# Antibody contacts on an iron-sulfur cluster assembly accessory protein

A phenylalanine with an accessible backbone sat at the center of this site on the target, an iron-sulfur cluster assembly accessory protein from Thiotrichales. The starting antibody Fv met its strand with CDR-H3 and CDR-L1, while CDR-H2 covered a neighboring loop.

Target sequence: MITVTPQAATQIRTASVQGNAIGLPLRIAIQQKPDGGLHYLMGFDDQQKDGDSTVETEGVTLVVDAASQPLAQGMSLDFVELEGKMEFIFINPNDPNYRAPQV

Starting design: VH: QVQLVQSGAEVKKPGSSVKVSCKASGGSSKLKLVHWVRQAPGQGLEWMGEINIIVDRTDYNQRFKGRVTITADESTSTAYMELSSLRSEDTAVYYCARARVLFATFFFDIWGQGTLVTVSS VL: DIVMTQTPLSLSVTPGQPASISCRSSQSLVNSFGYNALHWYLQKPGQSPQLLIYEVSNRASGVPDRFSGSGSGTDFTLKISRVEAEDVGVYYCMQSVQSPLTFGQGTKLEIK

Here is the predicted structure of the unmutated complex.
């Protein structure tokens, strides 16, 4: 199950207004690279596909395609400050480059 | 196989109004995001406005502010564009287009055949 | 408004030869998710525009692989590796990063 922090949900809603995508789900796609790492794509999408998983959480609707679902198990989406800039990050135990947050 | 079929050509007098229809047909034809673009003879493309049918919101190019009204009828899968107070410089082909949204960028994947509106005295 | 400037405005190309069209924007086309909201359309003679390439480099369904797009930020290029007679028409770039949506002025491609 994917989780979304309140901070990420707020930013998703803000982006939907800016992008004229109000009422559309946010699609998350995860692609496995040749070296075994993961590449993440996200953005509003107006079309659903067979096998999509839909999650409604924190007032947003997420859609994960069938191929991405195994790679998204237990993943969290957050919106945090990194090096003075706010960015979306994927906290994903299935990512070989994943490192646990430092204390 | 979705198609956008527009109403036929019209000849109008200055000062009148025109309403162009755009009906989605073929396949599963639920319209969500529709834009209107016009092209004057020998000229480029000019965006007029849009309707987000999902949340019933419109956005208009300010160059047409007060003269353009875009509406939709979900039950018939039809969008409409009405242009009022017509002038000769409004002579153009008017296109409707379906927008796709993919990863927060949108583009027009299906266009109507165009409707010629001629404004002459 | 974001101004989209295409060069050249007209191309005359021998069949089988490459063609290149530039599109420059007055502002960055990078949206809030980091994608460049730049698209290309082809209007063949007497027809409606049709989608050619979306988001810089993605070919629309049915578009031959001799068409390719590239660029980022404010500078974008459409290339045709080997022009064929069916490629004649007017090519437009369009930005969808902010309202109002704006098009380049068009590039007319002809066979000589």
């Amino acid at each position: 199950m994917i989780t979304v922090t309140p901070q990420a949900a707020t930013q998703i809603r803000t982006a939907s207004v800016q992008g004229n995508a109000i009422g559309l789900p946010l699609r998350i796609a995860i692609q496995q690279k040749p070296d075994g790492g993961l590449h993440y794509l996200m953005g509003f999408d107006d079309q659903q596909k067979d096998g999509d998983s839909t999650v409604e959480t924190e007032g947003v609707t997420l859609v994960v395609d069938a191929a991405s679902q195994p790679l998204a198990q237990g993943m969290s989406l957050d919106f945090v400050e990194l090096e003075g800039k706010m960015e979306f990050i994927f906290i994903n135990p299935n990512d070989p480059n994943y490192r646990a947050p430092q204390v | 196989q979705v198609q956008l079929v527009q109403s036929g050509a019209e000849v109008k007098k200055p000062g009148s109004s025109v309403k162009v229809s755009c009906k989605a047909s073929g396949g599963s034809s639920k319209l969500k995001l529709v834009h209107w673009v016009r092209q004057a003879p020998g000229q480029g493309l000019e965006w007029m406005g849009e309707i987000n049918i999902i949340v019933d919101r419109t956005d208009y190019n300010q160059r047409f502010k007060g003269r353009v009204t875009i509406t939709a009828d979900e039950s018939t899968s039809t969008a409409y564009m009405e242009l009022s107070s017509l002038r000769s410089e409004d002579t153009a082909v008017y296109y409707c287009a379906r927008a796709r949204v993919l990863f927060a960028t949108f583009f027009f994947d299906i266009w109507g055949q165009g409707t010629l509106v001629t404004v002459s005295s | 408004d974001i101004v989209m400037t295409q060069t050249p405005l007209s191309l005359s190309v021998t069949p089988g030869q490459p063609a290149s069209i530039s599109c420059r924007s007055s502002q960055s086309l990078v949206n809030s998710f980091g994608y460049n909201a730049l698209h290309w359309y082809l209007q063949k003679p007497g027809q409606s525009p049709q989608l050619l390439i979306y988001e810089v480099s993605n070919r629309a369904s049915g578009v031959p692989d001799r068409f390719s797009g590239s660029g980022s930020g404010t500078d974008f290029t459409l290339k045709i590796s080997r022009v064929e007679a069916e490629d004649v028409g007017v090519y437009y770039c369009m930005q969808s990063v902010q309202s109002p949506l704006t098009f380049g002025q068009g590039t007319k491609l002809e066979i000589k």

All complexes were modeled, and all binding outcomes were predicted from them, not measured. Numbering is sequential along each chain. Each design was made from, and compared with, the best design so far.

## CDR-H3 and the loops around it

The first design combined heavy-chain R57Q and A104T with light-chain Y35D, and it ranked worse. Originally, heavy-chain Arg57 lay against target Ile22, and heavy-chain Ala104 shared a backbone hydrogen bond with target Phe44. Light-chain Tyr35 touched target Leu41 and bonded to the backbone of target Met42. The variant could not be placed reliably, and no single mutation could be blamed.

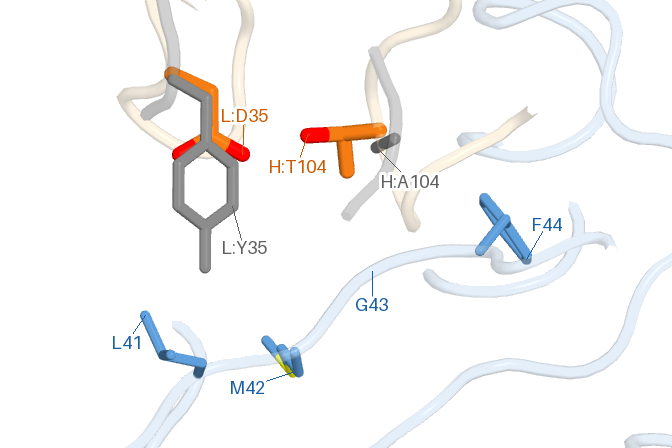
Light-chain Y35D and heavy-chain A104T laid onto the earlier pose, with old side chains gray, new ones orange, and target Leu41 through Phe44 blue. Only one of the repeated predictions is pictured each time, with dashes for its possible hydrogen bonds; a bond that most other predictions lack is treated as absent in the text.

Heavy-chain F107R left computed binding about level. Neither side chain kept a lasting contact with the target, which may be why trading a ring for a charge mattered so little.

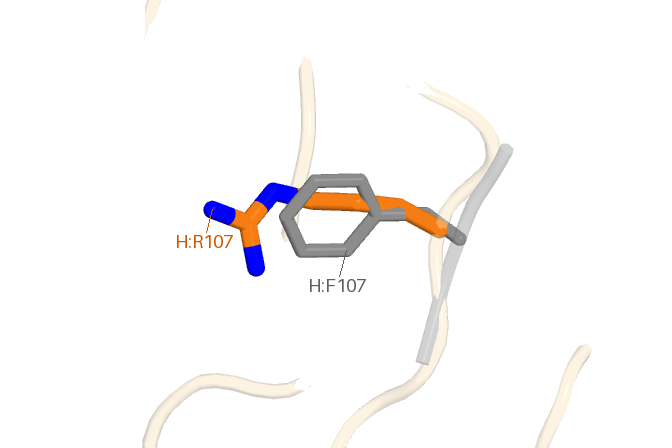
Heavy-chain F107R, with no target residue near enough to draw.

Heavy-chain V101N was predicted to be harmless. Like valine, asparagine rested against target Leu24 and Phe44 and bonded through its backbone to target Asp46. Packing on Asp46 disappeared, as did the bond from heavy-chain Ala104 to target Phe44. The position's reliance on backbone atoms may explain its tolerance.

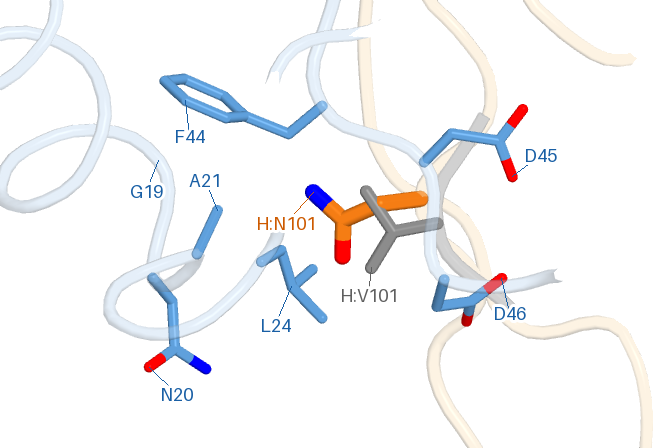
Heavy-chain V101N beside target Leu24, Phe44 and Asp46.

With heavy-chain F106Y, the ranking hardly moved. Phenylalanine had only grazed target Gly19, whereas tyrosine settled against it and hydrogen-bonded to the backbones of target Gly19 and Asn20. Heavy-chain Val101 meanwhile lost its packing on target Asp46. New hydrogen bonds often just replace bonds to water, which may have happened here.

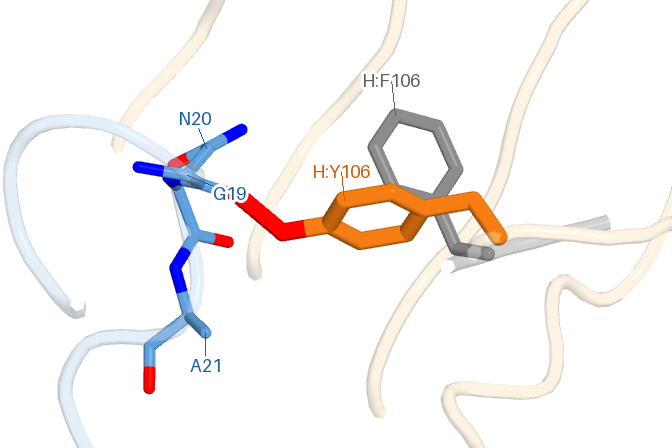
Heavy-chain F106Y near target Gly19, Asn20 and Ala21.

A design carrying heavy-chain L33W and V55L plus light-chain Y35M underperformed in silico. Heavy-chain Leu33 had skimmed target Leu24, and heavy-chain Val55 had leaned on target Ile22. Both replacements added bulk, while methionine lacked the hydroxyl of light-chain Tyr35. Without a dependable model of the complex, the cause stayed open.

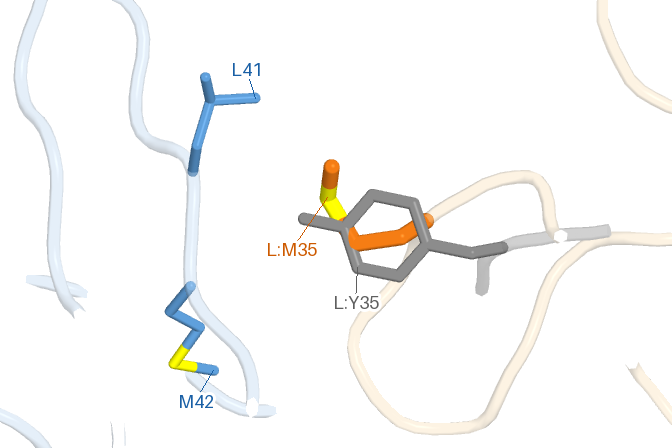
Light-chain Y35M next to target Leu41 and Met42.

Heavy-chain S29F, in CDR-H1, ranked about the same. Neither residue engaged the target steadily. Elsewhere, heavy-chain Phe106 gained packing on target Gly19, while heavy-chain Phe103 lost target Arg27 and heavy-chain Ala104 lost its bond to target Phe44. No mutation had been kept up to this point.

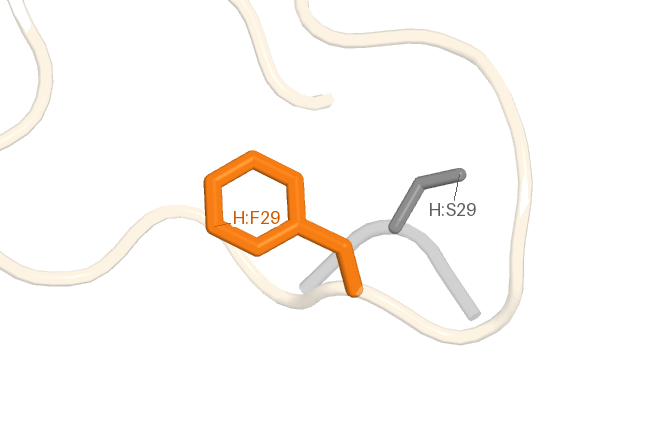
Heavy-chain S29F, with no target residue within drawing range.

## The Phe44 strand and its flanking loops

Heavy-chain A104V sent computed binding down. Alanine had sat backbone to backbone with target Phe44, and the valine variant found no convincing placement. Such close pairing probably left too little room for a branched side chain, which would also fit the earlier design containing threonine.

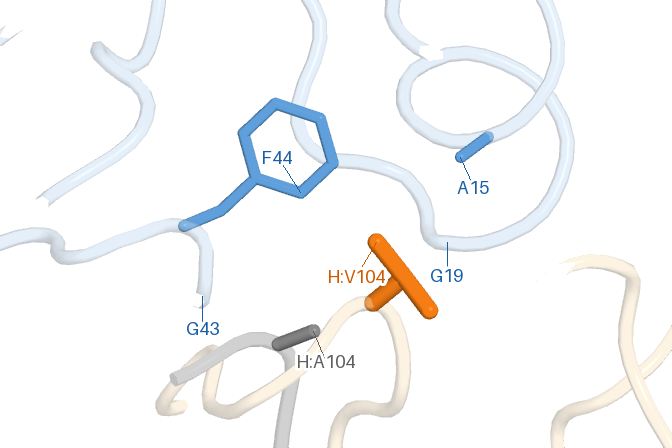
Heavy-chain A104V among target Ala15, Gly19, Gly43 and Phe44.

Together, heavy-chain R100T and A104T were predicted to be harmful. Heavy-chain Arg100 had formed a salt bridge with target Asp46 and lain against target Gln47. Threonine, short and neutral, could not supply that charge pairing, but branching at position 104 may also have contributed. The bound arrangement was uncertain.

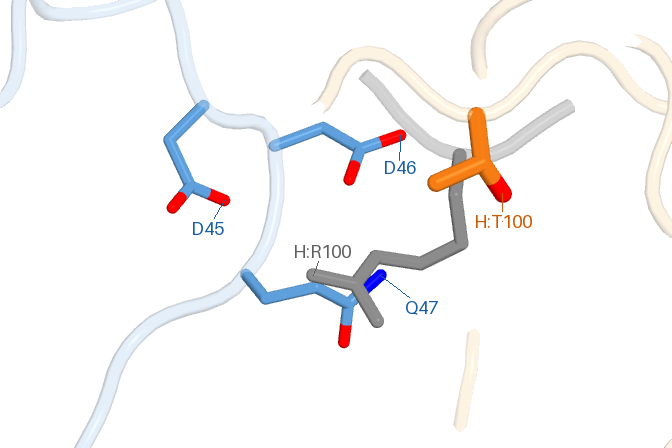
Heavy-chain R100T by target Asp45, Asp46 and Gln47.

Pairing heavy-chain V55I with F103Y gave a design that ranked worse. Heavy-chain Phe103 had spread across target Arg27, Ala29, Leu41, Met42 and Gly43, its backbone bonded to target Phe44. A hydroxyl might have been awkward to bury there, or isoleucine might have crowded target Ile22. No trustworthy structure emerged to distinguish these.

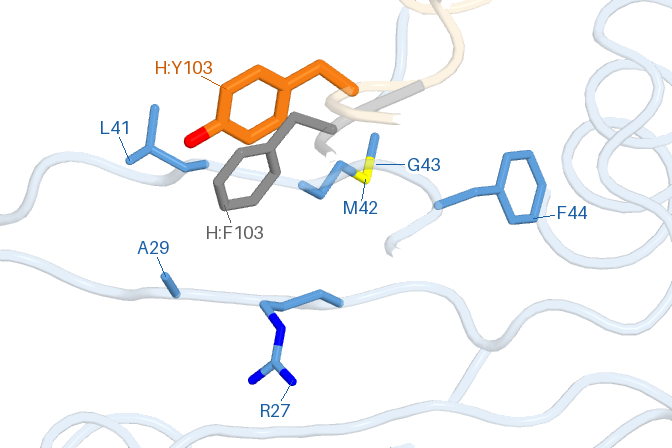
Heavy-chain F103Y with target Arg27, Ala29 and Leu41 through Phe44.

Computed binding fell sharply with heavy-chain V55M alone. Valine had fitted against target Ile22, whereas the methionine variant had no well-defined position on the target. This CDR-H2 contact seemed to prefer a compact side chain, consistent with the leucine and isoleucine designs. The start remained the best design so far.

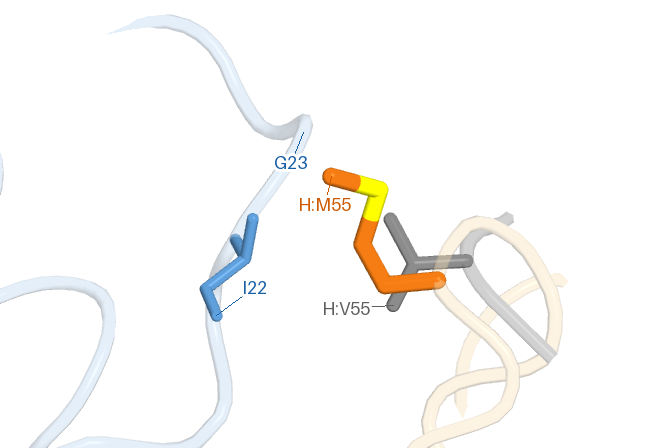
Heavy-chain V55M alongside target Ile22 and Gly23.

## The Met42 and Leu24 patches

Heavy-chain L102R with light-chain Y35H ranked far better, and both were carried forward. Histidine preserved tyrosine's hydrogen bond to the backbone of target Met42. The leucine had only brushed target Phe44 and Asp45, and the arginine sat near target Lys49, a like charge that would ordinarily repel it. Heavy-chain Phe106 gained packing on target Ala21, as did light-chain Phe33 on target Gly43. The smaller histidine ring may have let CDR-L1 settle closer, but the contacts did not explain so large a gain, and neither mutation was tested alone.

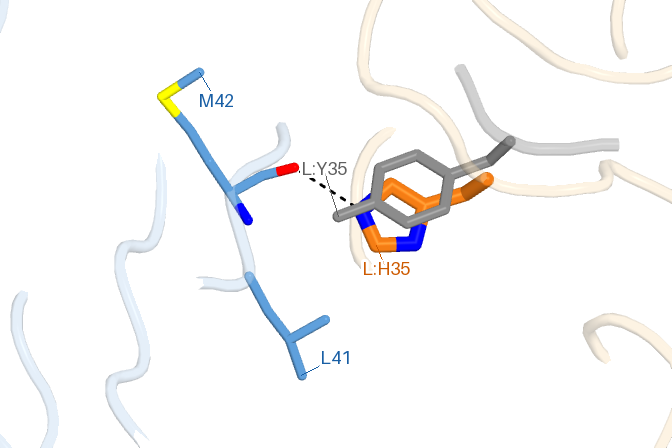
Light-chain Y35H facing target Leu41 and Met42.

Adding heavy-chain L33F was predicted to be helpful, and this became the best design so far. Where leucine had scarcely reached target Leu24, phenylalanine packed against it. Filling that hydrophobic gap apparently outweighed the packing lost between heavy-chain Val101 and target Phe44, and between heavy-chain Phe106 and target Ala21.

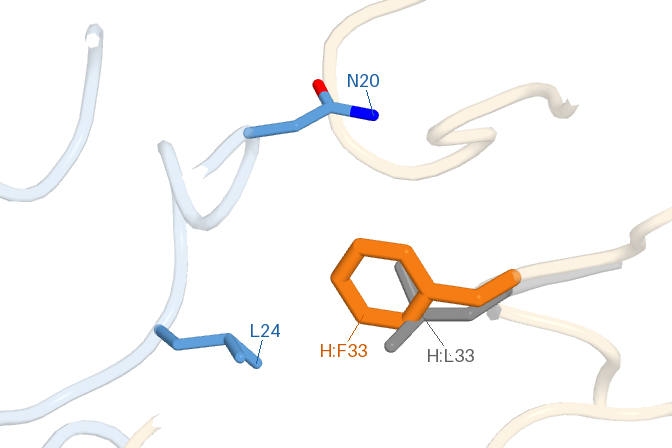
Heavy-chain L33F near target Asn20 and Leu24.

The design with heavy-chain I54Q and light-chain H35V underperformed badly in silico and was dropped. Isoleucine had covered target Gly23 and Leu24, but glutamine made only glancing contact with Gly23. Valine lost histidine's packing on target Leu41 and its bond to target Met42. Either change could have driven the decline, which came even though heavy-chain Val101 regained target Phe44.

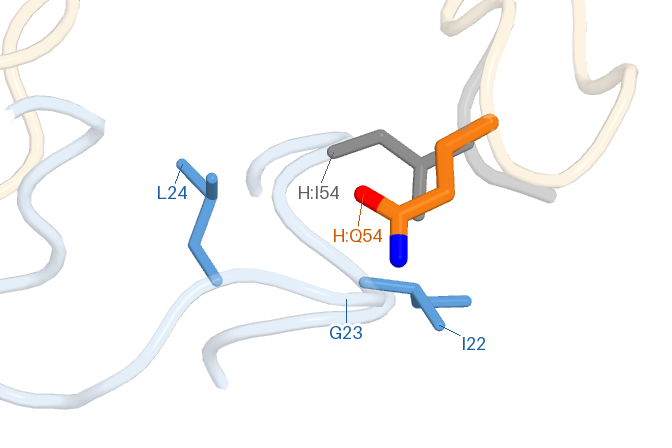
Heavy-chain I54Q beside target Ile22, Gly23 and Leu24.

## The helix side and Asp46

Heavy-chain F33H and R100N, combined with light-chain F33L, ranked far worse and were not kept. Heavy-chain Phe33 had covered target Leu24, and heavy-chain Arg100 had paired with target Asp46. Light-chain Phe33 had nestled among target Ala15, Leu26, Met42, Gly43 and Phe44. Losing hydrophobic surface and a charge pair together was a plausible cause, though the new complex was too uncertain to interpret.

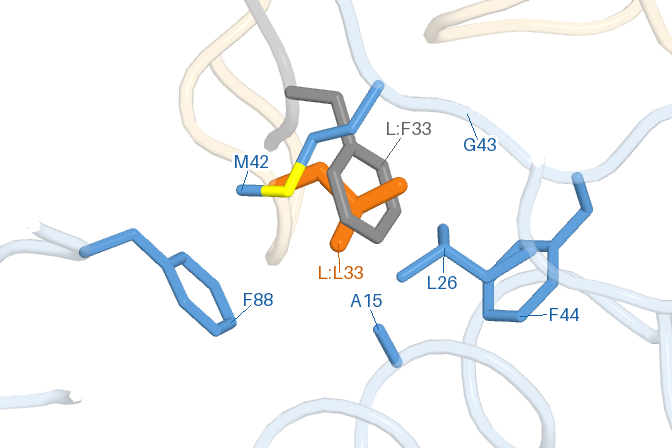
Light-chain F33L amid target Ala15, Leu26, Met42, Phe44 and Phe88.

With heavy-chain A99G, A104G and F106K, computed binding went up, and all three were kept. Heavy-chain Gly99, like alanine, only skirted target Asp46, and heavy-chain Gly104 retained the backbone bond to target Phe44. Lysine replaced phenylalanine's faint contacts with a hydrogen bond to the backbone of target Gly19. Target Asn20 gained a backbone bond from heavy-chain Asn52 and lost its bond to heavy-chain Glu50, while heavy-chain Val101 again met target Phe44. The glycines may have eased the fit of CDR-H3, but individual contributions were not separated.

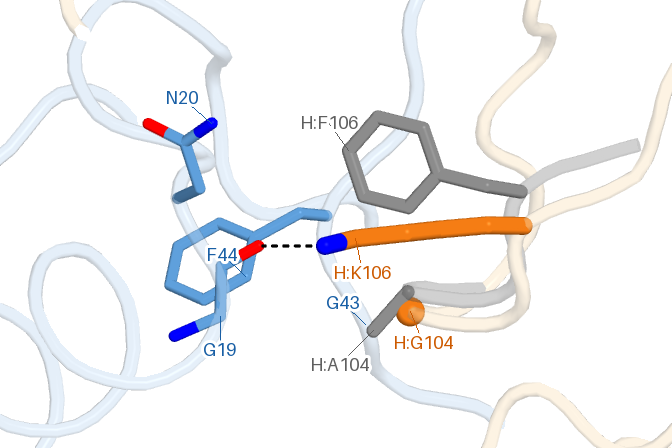
Heavy-chain A104G and F106K with target Gly19, Asn20, Gly43 and Phe44.

## The whole interface

That design was the best overall and far outperformed the start in silico, with a confidently modeled interface. It carried heavy-chain L33F, A99G, L102R, A104G and F106K, plus light-chain Y35H.

Final design: VH: QVQLVQSGAEVKKPGSSVKVSCKASGGSSKLKFVHWVRQAPGQGLEWMGEINIIVDRTDYNQRFKGRVTITADESTSTAYMELSSLRSEDTAVYYCARGRVRFGTKFFDIWGQGTLVTVSS VL: DIVMTQTPLSLSVTPGQPASISCRSSQSLVNSFGHNALHWYLQKPGQSPQLLIYEVSNRASGVPDRFSGSGSGTDFTLKISRVEAEDVGVYYCMQSVQSPLTFGQGTKLEIK

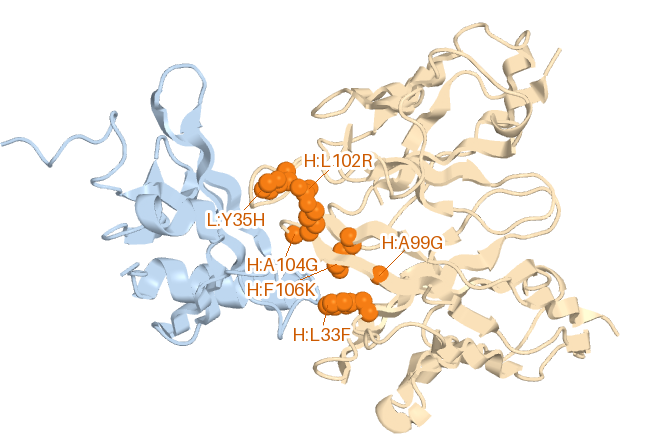
The final complex, with the target pale blue, the binder pale orange, and side chains that differ from the start as orange spheres.

The predictions favored a CDR-H3 that paired its backbone with target Phe44 and Asp46 through heavy-chain positions 101, 103 and 104, with glycine or alanine at 104. Around it, they favored designs with phenylalanine on the hydrophobic patches at heavy-chain 33 and 103 and light-chain 33, arginine at heavy-chain 100 opposite target Asp46, and a hydrogen-bonding ring such as histidine at light-chain 35. Heavy-chain Ile54 and Val55 suited the target loop from Ile22 to Leu24, while heavy-chain 29, 101, 106 and 107 tolerated the replacements tried.

The clearest things to avoid, judging from the predictions for single mutations, were branching at heavy-chain 104 and a longer side chain at heavy-chain 55. Designs lacking the charge at heavy-chain 100 or the ring at light-chain 33 or 35 also ranked worse, though always alongside other mutations.